# Mutating a minibinder against a yam lipid-transfer protein

The surface covered by the starting binder was a helical face of the non-specific lipid-transfer protein from Dioscorea cayennensis subsp. rotundata, together with neighbouring loops. It was largely nonpolar, bordered by threonines, a lysine and a glutamate. All structures and binding effects described here came from calculation rather than experiment.

Target sequence: MKTNIVTTKTTICTLLLLLLFSTSLHLSSAAATVTCNTITTEAAPCLGFITGKVPRPPAACCTGLKQIVKSGTTVTARRAICQCMKNAIKEFPGVKEKFLSQLPKACHVSVSFPISSHTNCNKVH

Starting binder, 63 residues: VPPFLTIESMKAYRKKYGKKALRRMLREYARYANRDANDSPEARKAATEIIEEFLLRQVDRSQ

The predicted pose of the binder on its target:
């Protein structure tokens, strides 16, 4: 029974490290540290659709959009997401507003603001 | 194929393996992302290329 105490501490430490690693990833995402880097990489699969290269958003696009919406847990986060999308759209002139506006419906995702290069992000609630 | 695609992870990949390796990895990521499209091979290739170039540009911009 004495050896079980040392083994138990090692196992608990390993499980805690795994949990802390997983929790750190979630906390980084959920701690209102919404970054434009995260938004742009999650939305990148949408580019073929919003530039008109493919007629429908692929599953990876819709999954990324759902994750972006899920990360918008506060008004501050939703406004940050809005601004990140606007900035990314301006940097990529092949994006068409009509395809952007179709994304929520095409992916069956509810968003609290229009996805557009000219949304007033300060009015996003 | 990286399990977690972020600008930080892409910069680390480029530092460790070089720009050519990053471009290849991003091309594979983009090809996989479009794998379920019922589009022509040309359309899938165009979408793959635009995603690859966008992600490379984002990494370069974040220096």
């Amino acid at each position: 029974m004495k050896t079980n105490i040392v083994t138990t501490k090692t196992t608990i430490c390993t499980l805690l490290l795994l949990l802390l690693f997983s929790t750190s990833l979630h906390l980084s995402s959920a701690a209102a540290t919404v970054t434009c880097n995260t938004i742009t990489t999650e939305a990148a699969p949408c580019l073929g659709f919003i530039t008109g290269k493919v007629p429908r958003p692929p599953a990876a696009c819709c999954t990324g959009l759902k994750q972006i919406v899920k990360s918008g847990t506060t008004v501050t986060a939703r406004r940050a997401i809005c601004q990140c999308m606007k900035n990314a759209i301006k940097e990529f002139p092949g994006v068409k507003e009509k395809f952007l506006s179709q994304l929520p419906k095409a992916c069956h995702v509810s968003v609290s603001f229009p996805i557009s290069s000219h949304t007033n992000c300060n009015k996003v609630h | 194929v990286p399990p977690f695609l972020t600008i930080e992870s892409m910069k680390a990949y480029r530092k460790k393996y070089g720009k050519k390796a990053l471009r290849r990895m991003l091309r594979e990521y983009a090809r996989y992302a479009n794998r379920d499209a019922n589009d022509s091979p040309e359309a899938r290739k165009a979408a793959t290329e635009i995603i690859e170039e966008f992600l490379l540009r984002q990494v370069d911009r974040s220096q």

The binder's third helix supplied most contacts, with Ile50, Ile51, Phe54 and Leu55 lying across the target's Ala44, Leu47 and their surroundings. A script chose the mutations, and each candidate was built on and compared with the incumbent, the best design up to that point.

## Leucine in place of Gln58

With leucine in place of Gln58, in the binder's third helix, predicted binding was unchanged. Glutamine had only grazed the target's Thr40 and Glu91, and leucine grazed Thr40 and Thr41. Neither was much engaged, and the incumbent stayed.

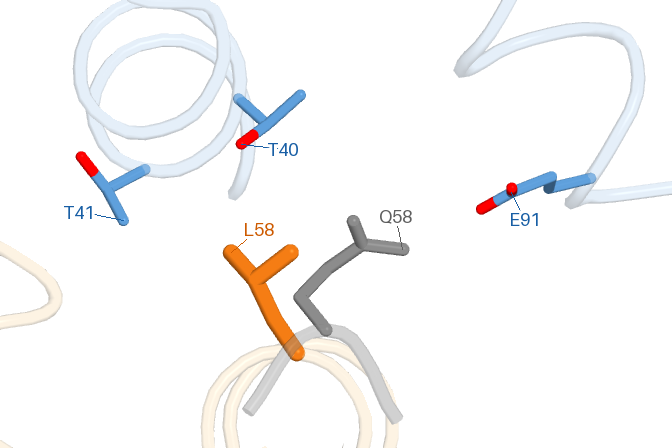
Leucine in place of Gln58 near target Thr40, Thr41 and Glu91, with the old side chain gray, the new one orange and target residues blue. Dashes in these pictures mark polar contacts in a single prediction; the text goes by what most predictions agree on, which may be fewer bonds.

## Tyrosine in place of Asn34

Tyrosine in place of Asn34, in the second helix, was expected to give a stronger binder. Asparagine had hardly reached the target's Pro58. Tyrosine lay against Gly48, Val54 and Pro58 and hydrogen-bonded to the backbone of Pro45 and Gly48. A long ring with a polar tip could suit nonpolar surroundings with accessible backbone, apparently outweighing the loss of binder Ala33's packing and Asp36's hydrogen bond. This candidate became the incumbent.

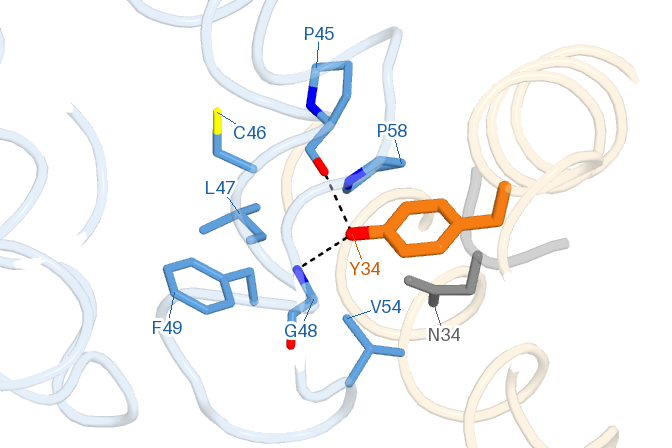
Tyrosine in place of Asn34 among target Pro45, Gly48, Val54 and Pro58.

## Leucine in place of Tyr34

Computed binding went down sharply with leucine in place of Tyr34. Leucine made no lasting contact, and the binder adopted a different pose. Nonpolar character alone seemed insufficient without tyrosine's reach and hydroxyl, and Tyr34 was retained.

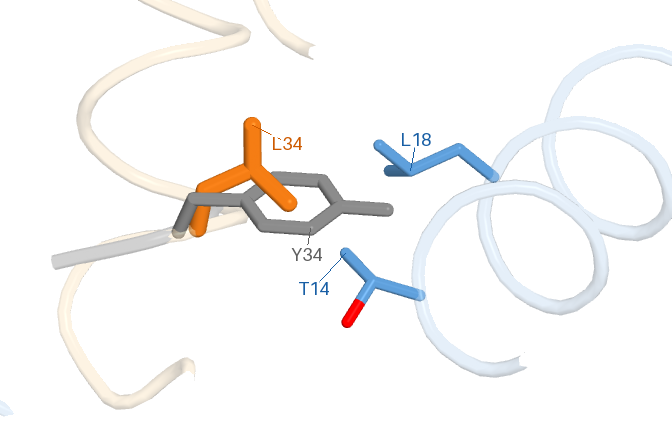
Leucine in place of Tyr34, with the old binder superposed on the new pose and target Thr14 and Leu18 drawn.

## Arginine in place of Tyr13, valine in place of Phe54

Arginine in place of Tyr13 and valine in place of Phe54 together left predicted binding level. Position 13, in the first helix, had no stable contact either way. In the third helix, valine kept the target's Leu47 and Phe92 but gave up Thr40 and Ala44. Contacts shifted elsewhere too, and gains at target Pro45 and Asn37 may have compensated. Neither mutation was kept.

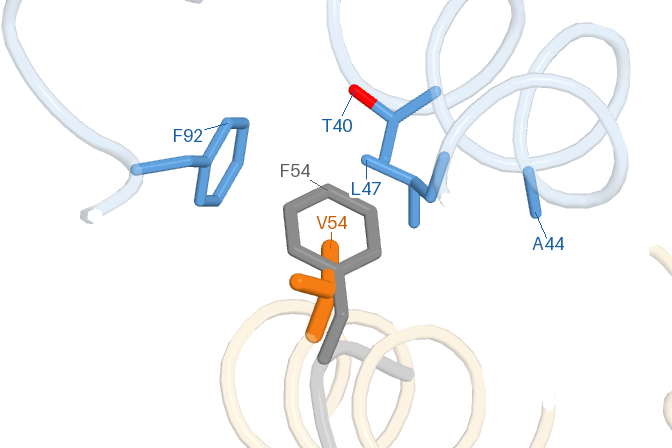
Valine in place of Phe54 beside target Thr40, Ala44, Leu47 and Phe92.

## Methionine in place of Phe54

Methionine in place of Phe54 was far inferior by the score and was discarded. It still met the target's Thr40, Ala44 and Leu47 but missed Phe92, and new binder contacts with Pro45 did not make up the difference. Since both phenylalanine and valine had reached Phe92, that contact may have been the important one.

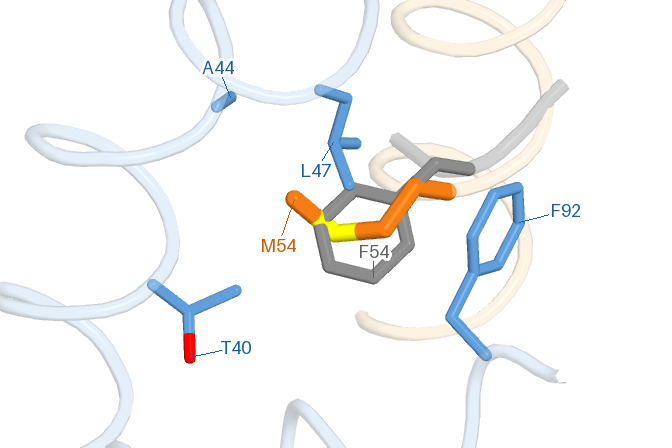
Methionine in place of Phe54 beside target Thr40, Ala44, Leu47 and Phe92.

## Valine in place of Leu5

Valine in place of Leu5, in the binder's N-terminal loop, made no real difference to computed binding. Both residues hydrogen-bonded to the target's Thr41 through their backbone, which probably made the swap unimportant. Leu5 stayed.

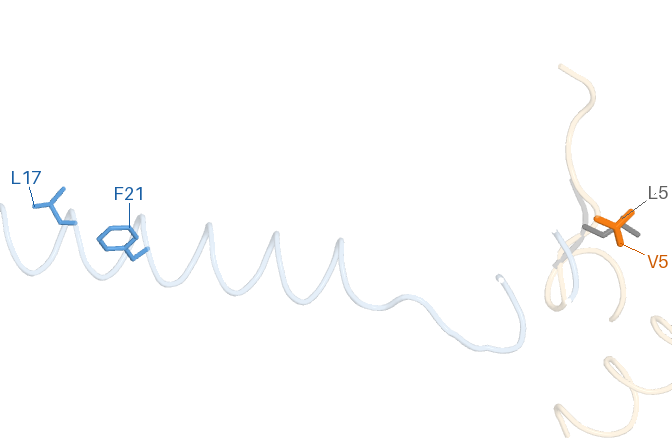
Valine in place of Leu5 near target Leu17 and Phe21.

## Leucine in place of Pro3, tyrosine in place of Glu28, glutamate in place of Ala43

This candidate carried leucine in place of Pro3, tyrosine in place of Glu28 and glutamate in place of Ala43, and its predicted binding was unchanged. Leu3 gained packing against the target's Phe21, while position 28, in the second helix, remained out of contact. Glu43, in the third, only skimmed target Lys53, Val54 and Pro55, forming no salt bridge. Binder Tyr29, Asp39 and Leu55 lost contacts, and the set was not adopted.

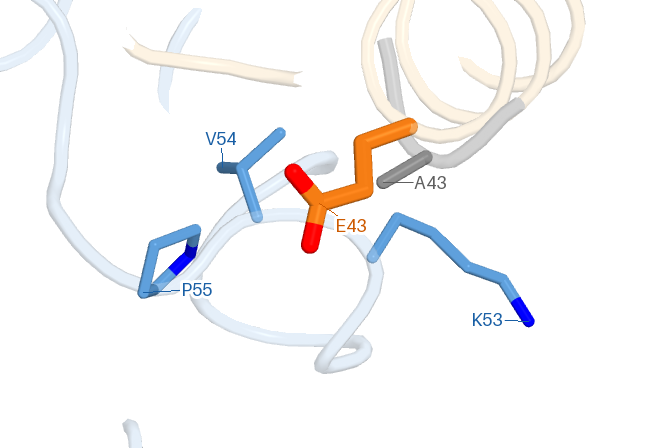
Glutamate in place of Ala43 near target Lys53, Val54 and Pro55.

## Phenylalanine in place of Tyr29

Phenylalanine in place of Tyr29, in the second helix, was expected to make a weaker binder. Both rings rested on the target's Pro45, so the contacts did not explain the cost of removing the hydroxyl. Tyrosine was kept.

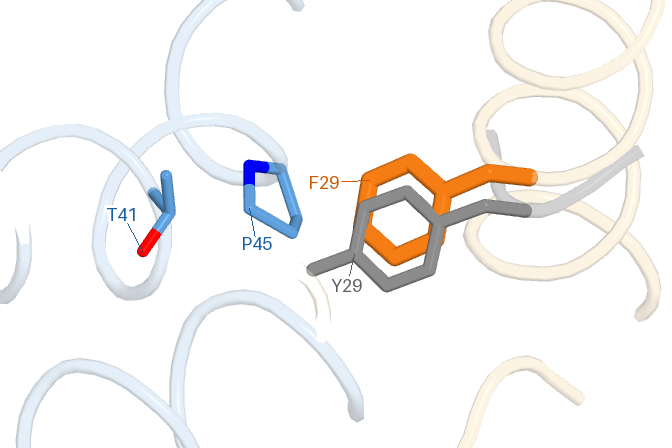
Phenylalanine in place of Tyr29 near target Thr41 and Pro45.

## Serine in place of Pro3, isoleucine in place of Glu28

Computed binding held steady with serine in place of Pro3 and isoleucine in place of Glu28. Neither original residue had a stable contact, and only the serine came to brush the target, at Glu42. Binder Arg57 gained a hydrogen bond to Glu91's backbone, and Tyr34 took over Pro45 packing from Tyr29. The incumbent stood.

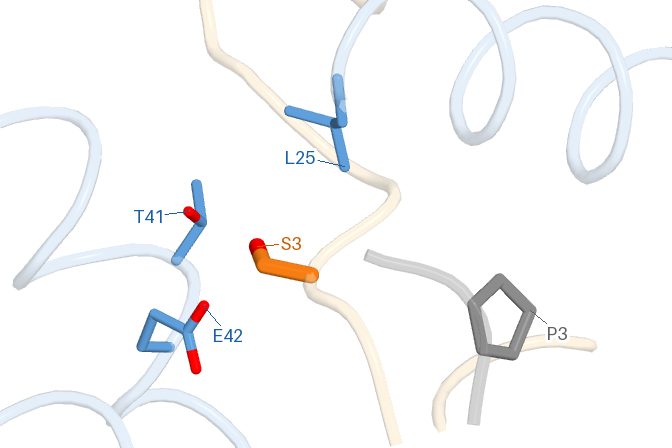
Serine in place of Pro3 near target Leu25, Thr41 and Glu42, with the old binder superposed on the new pose.

## Leucine in place of Pro2, tyrosine in place of Phe4

Leucine in place of Pro2, paired with tyrosine in place of Phe4, tied with the incumbent by the score. Leu2 picked up a faint contact with the target's Leu18, while Tyr4 lost phenylalanine's faint ones with Glu42 and Gln67. Both N-terminal positions appeared peripheral, and the pair was dropped.

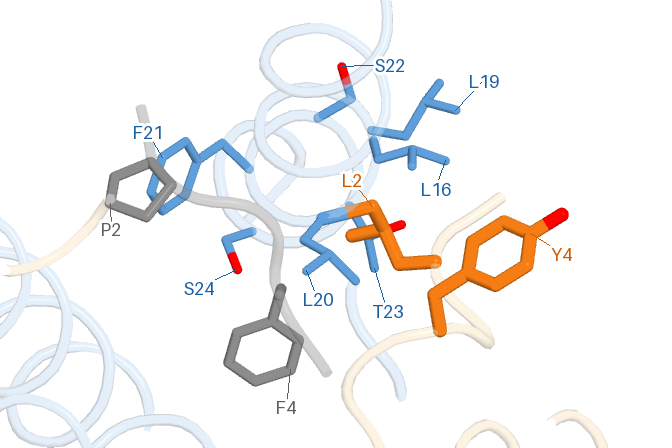
Leucine in place of Pro2 and tyrosine in place of Phe4 near the target stretch from Leu19 to Ser24, with the old binder superposed on the new pose.

## Glycine in place of Ala47

Predicted binding was greatly reduced by glycine in place of Ala47, in the third helix. Alanine had only lightly touched the target's Gly48, Lys53 and Val54, and glycine lost Val54. Binder Tyr34 also lost its hydrogen bond to Pro45, and Ile51 its packing on Leu47. Glycine tends to loosen helices, so the methyl may have steadied these neighbouring contacts. Ala47 remained.

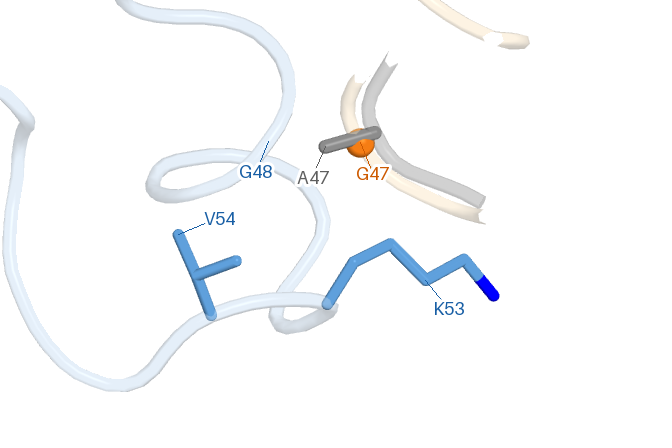
Glycine in place of Ala47 facing target Gly48, Lys53 and Val54.

## Proline in place of Phe4 and Leu5, valine in place of Ala33

Prolines in place of Phe4 and Leu5, with valine in place of Ala33, left computed binding about where it was. In the second helix, Val33 turned glancing contacts with the target's Pro45, Pro58 and Ala60 into packing. Pro4 settled against Thr41 and Glu42, and binder Val1 reached Ala60. However, Pro5, which has no backbone NH, lost the hydrogen bond to Thr41, and binder Tyr29 and Ile51 shed contacts. Gains and losses may have cancelled, and nothing was carried forward.

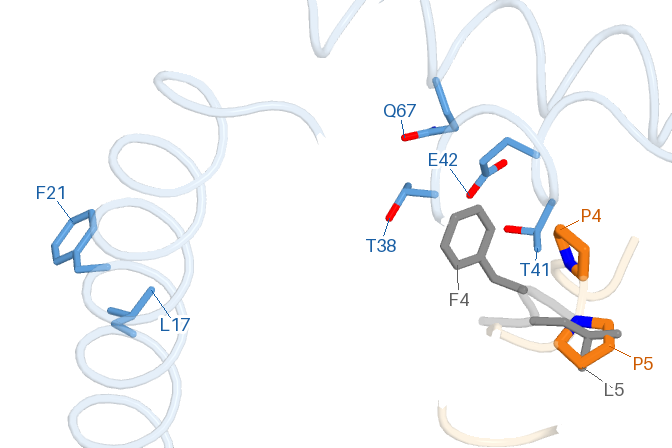
Prolines in place of Phe4 and Leu5 near target Phe21, Thr41 and Glu42.

## Methionine in place of Phe4 and Phe54, phenylalanine in place of Asn38

With methionine in place of both Phe4 and Phe54, and phenylalanine in place of Asn38, the candidate was expected to be a much weaker binder. It could not be placed reliably on the target, so its contacts were unknown. Phe4 and the loop residue Asn38 had been marginal, whereas Phe54 was central. Met54 had already been costly alone, making it a plausible contributor. The incumbent was retained.

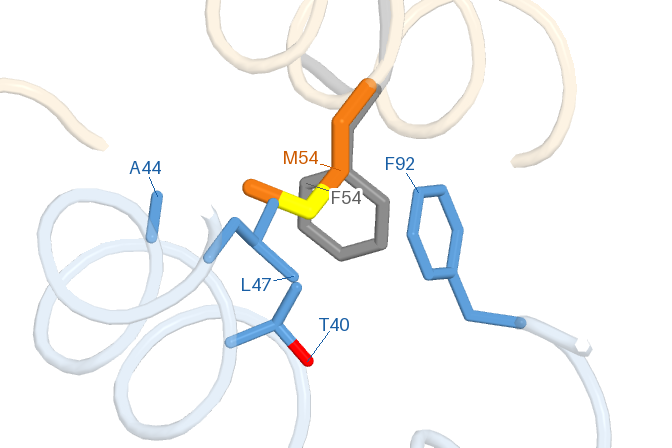
Methionine in place of Phe54, superposed on the earlier design's pose beside target Thr40, Ala44, Leu47 and Phe92.

## Isoleucine in place of Val1

Isoleucine in place of Val1 left predicted binding unchanged. Neither residue held on to the target from the tip of the binder chain, and valine stayed.

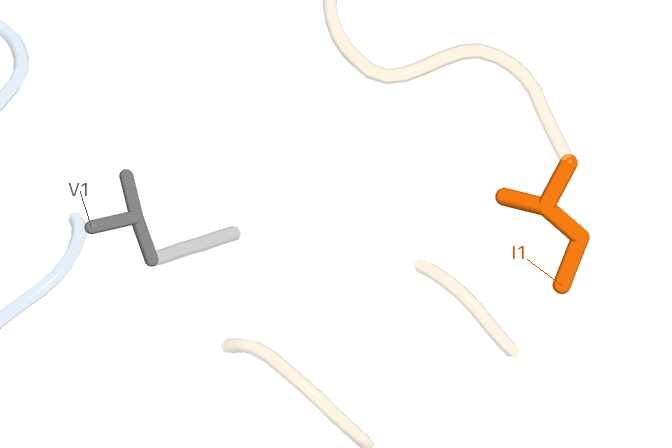
Isoleucine in place of Val1, with the old binder superposed on the new pose and no target residue near enough to draw.

## Valine in place of Ile50, leucine in place of Ile51

Computed binding went up with valine in place of Ile50 and leucine in place of Ile51, both in the third helix. Position 50 kept the target's Leu47 but released Lys53 and Phe92, while position 51 kept Ala44 and Pro45 but released Leu47. Binder Tyr29 and Leu55 also lost packing. These losses did not explain the gain, though the reshaped pair may have fitted more comfortably. Both mutations entered the incumbent, with neither tested alone.

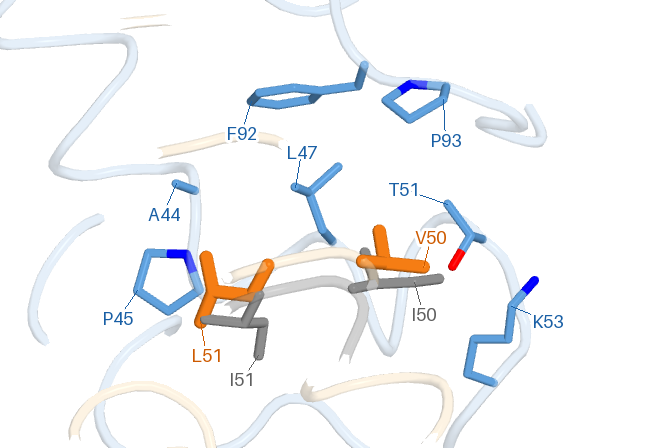
Valine in place of Ile50 and leucine in place of Ile51 against target Ala44, Pro45, Leu47, Lys53 and Phe92.

## Asparagine in place of Leu5 and Gln58, arginine in place of Tyr34

Asparagines in place of Leu5 and Gln58, combined with arginine in place of Tyr34, were markedly inferior by the score. No dependable pose emerged to compare with Leu5's backbone bond to target Thr41, Gln58's packing on Thr40 or Tyr34's network. Losing the tyrosine was a likely cause, given the leucine result there, but it was not isolated. The candidate was discarded.

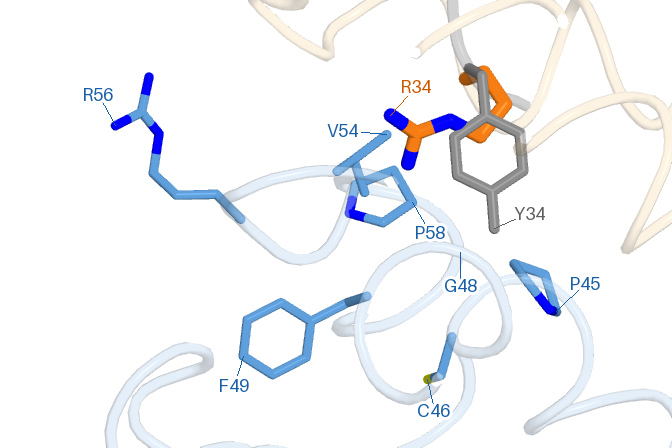
Arginine in place of Tyr34 with target Pro45, Gly48, Val54 and Pro58.

## Arginine in place of Gln58

Predicted binding was essentially the same with arginine in place of Gln58. Arginine preserved the packing that glutamine by then made on the target's Thr40, and added a hydrogen bond to Asn37 and a salt bridge with Glu91. Such polar contacts may only have repaid the cost of displacing water. Gln58 was kept.

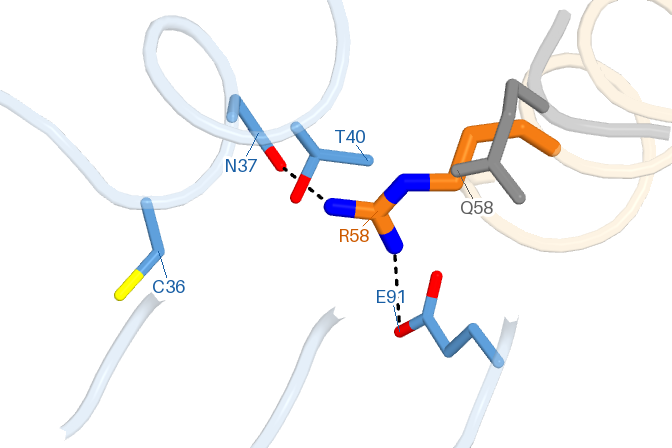
Arginine in place of Gln58 near target Asn37, Thr40 and Glu91.

## Tyrosine in place of Ala43, histidine in place of Arg61

Tyrosine in place of Ala43 and histidine in place of Arg61, at opposite ends of the third helix, brought computed binding down steeply. Tyr43 merely brushed the target's Lys53 and Val54, as alanine had. Histidine, shorter and mostly uncharged, lost arginine's salt bridge with Glu91. That loss was the more evident explanation, although the tyrosine's bulk could not be excluded. Neither was adopted.

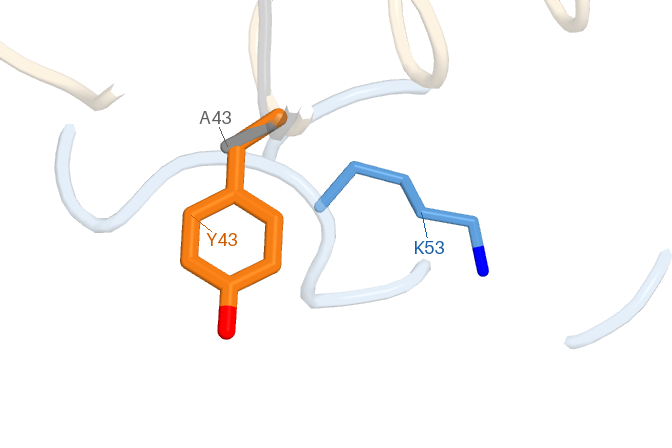
Tyrosine in place of Ala43 beside target Lys53.

## Proline in place of Phe4, valine in place of Ala33, aspartate in place of Ser40

With proline in place of Phe4, valine in place of Ala33 and aspartate in place of Ser40, predicted binding was improved. Val33 packed against the target's Pro45, Pro58 and Ala60, where alanine had only skimmed the latter two. Pro4 and the loop residue Asp40 made no stable contact, but binder Ala37 and Asn38 took over from Asp39 at target Val54 and Pro55. Valine's fit and the loop's rearrangement could both have helped. Credit remained uncertain, since Pro4 and Val33 had brought no gain alongside Pro5 in an earlier background. All three mutations were kept.

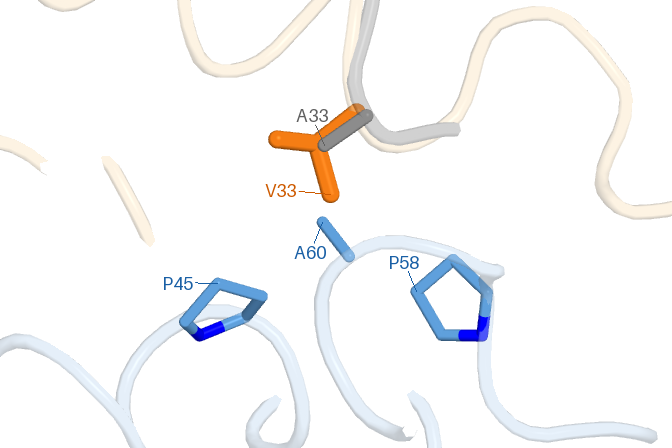
Valine in place of Ala33 against target Pro45, Pro58 and Ala60.

## The resulting design

That candidate was the best overall, carrying Pro4, Val33, Tyr34, Asp40, Val50 and Leu51. It was expected to be a much stronger binder than the starting design, and its interface was predicted with confidence.

Final binder: VPPPLTIESMKAYRKKYGKKALRRMLREYARYVYRDANDDPEARKAATEVLEEFLLRQVDRSQ

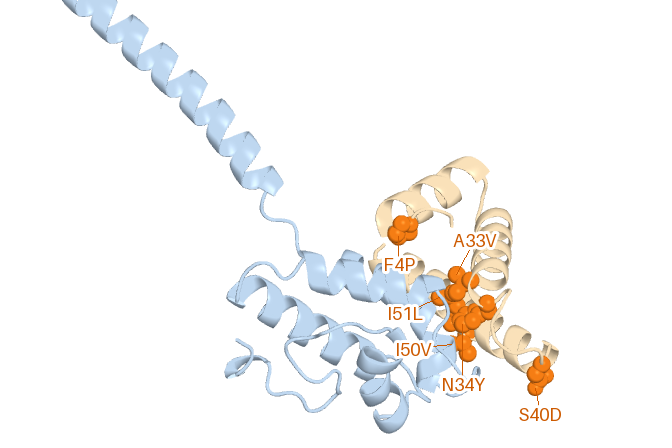
The final complex, with the target pale blue, the binder pale orange and side chains differing from the start as orange spheres.

## What the predictions favored on this target

The clearest preference was for tyrosine at binder position 34, with its ring against target Gly48, Val54 and Pro58 and hydrogen bonds to the backbone of Pro45 and Gly48. Beside it, valine at 33 covered Pro45, Pro58 and Ala60. Along the third helix, the predictions favored alanine at 47, the Val50 and Leu51 pair over target Ala44, Pro45 and Leu47, and a nonpolar residue at 54 that reached Phe92, as phenylalanine did. At the edges, binder Ile7 rested on Asn37 and Thr41, and Arg61's salt bridge with Glu91 appeared worth preserving.

The predictions argued against leucine at 34, glycine at 47, methionine at 54 and phenylalanine at 29, and against the combinations containing Arg34 or His61. Mutations confined to the N-terminal loop or position 58 made little difference, and added contacts alone were no guarantee of stronger predicted binding.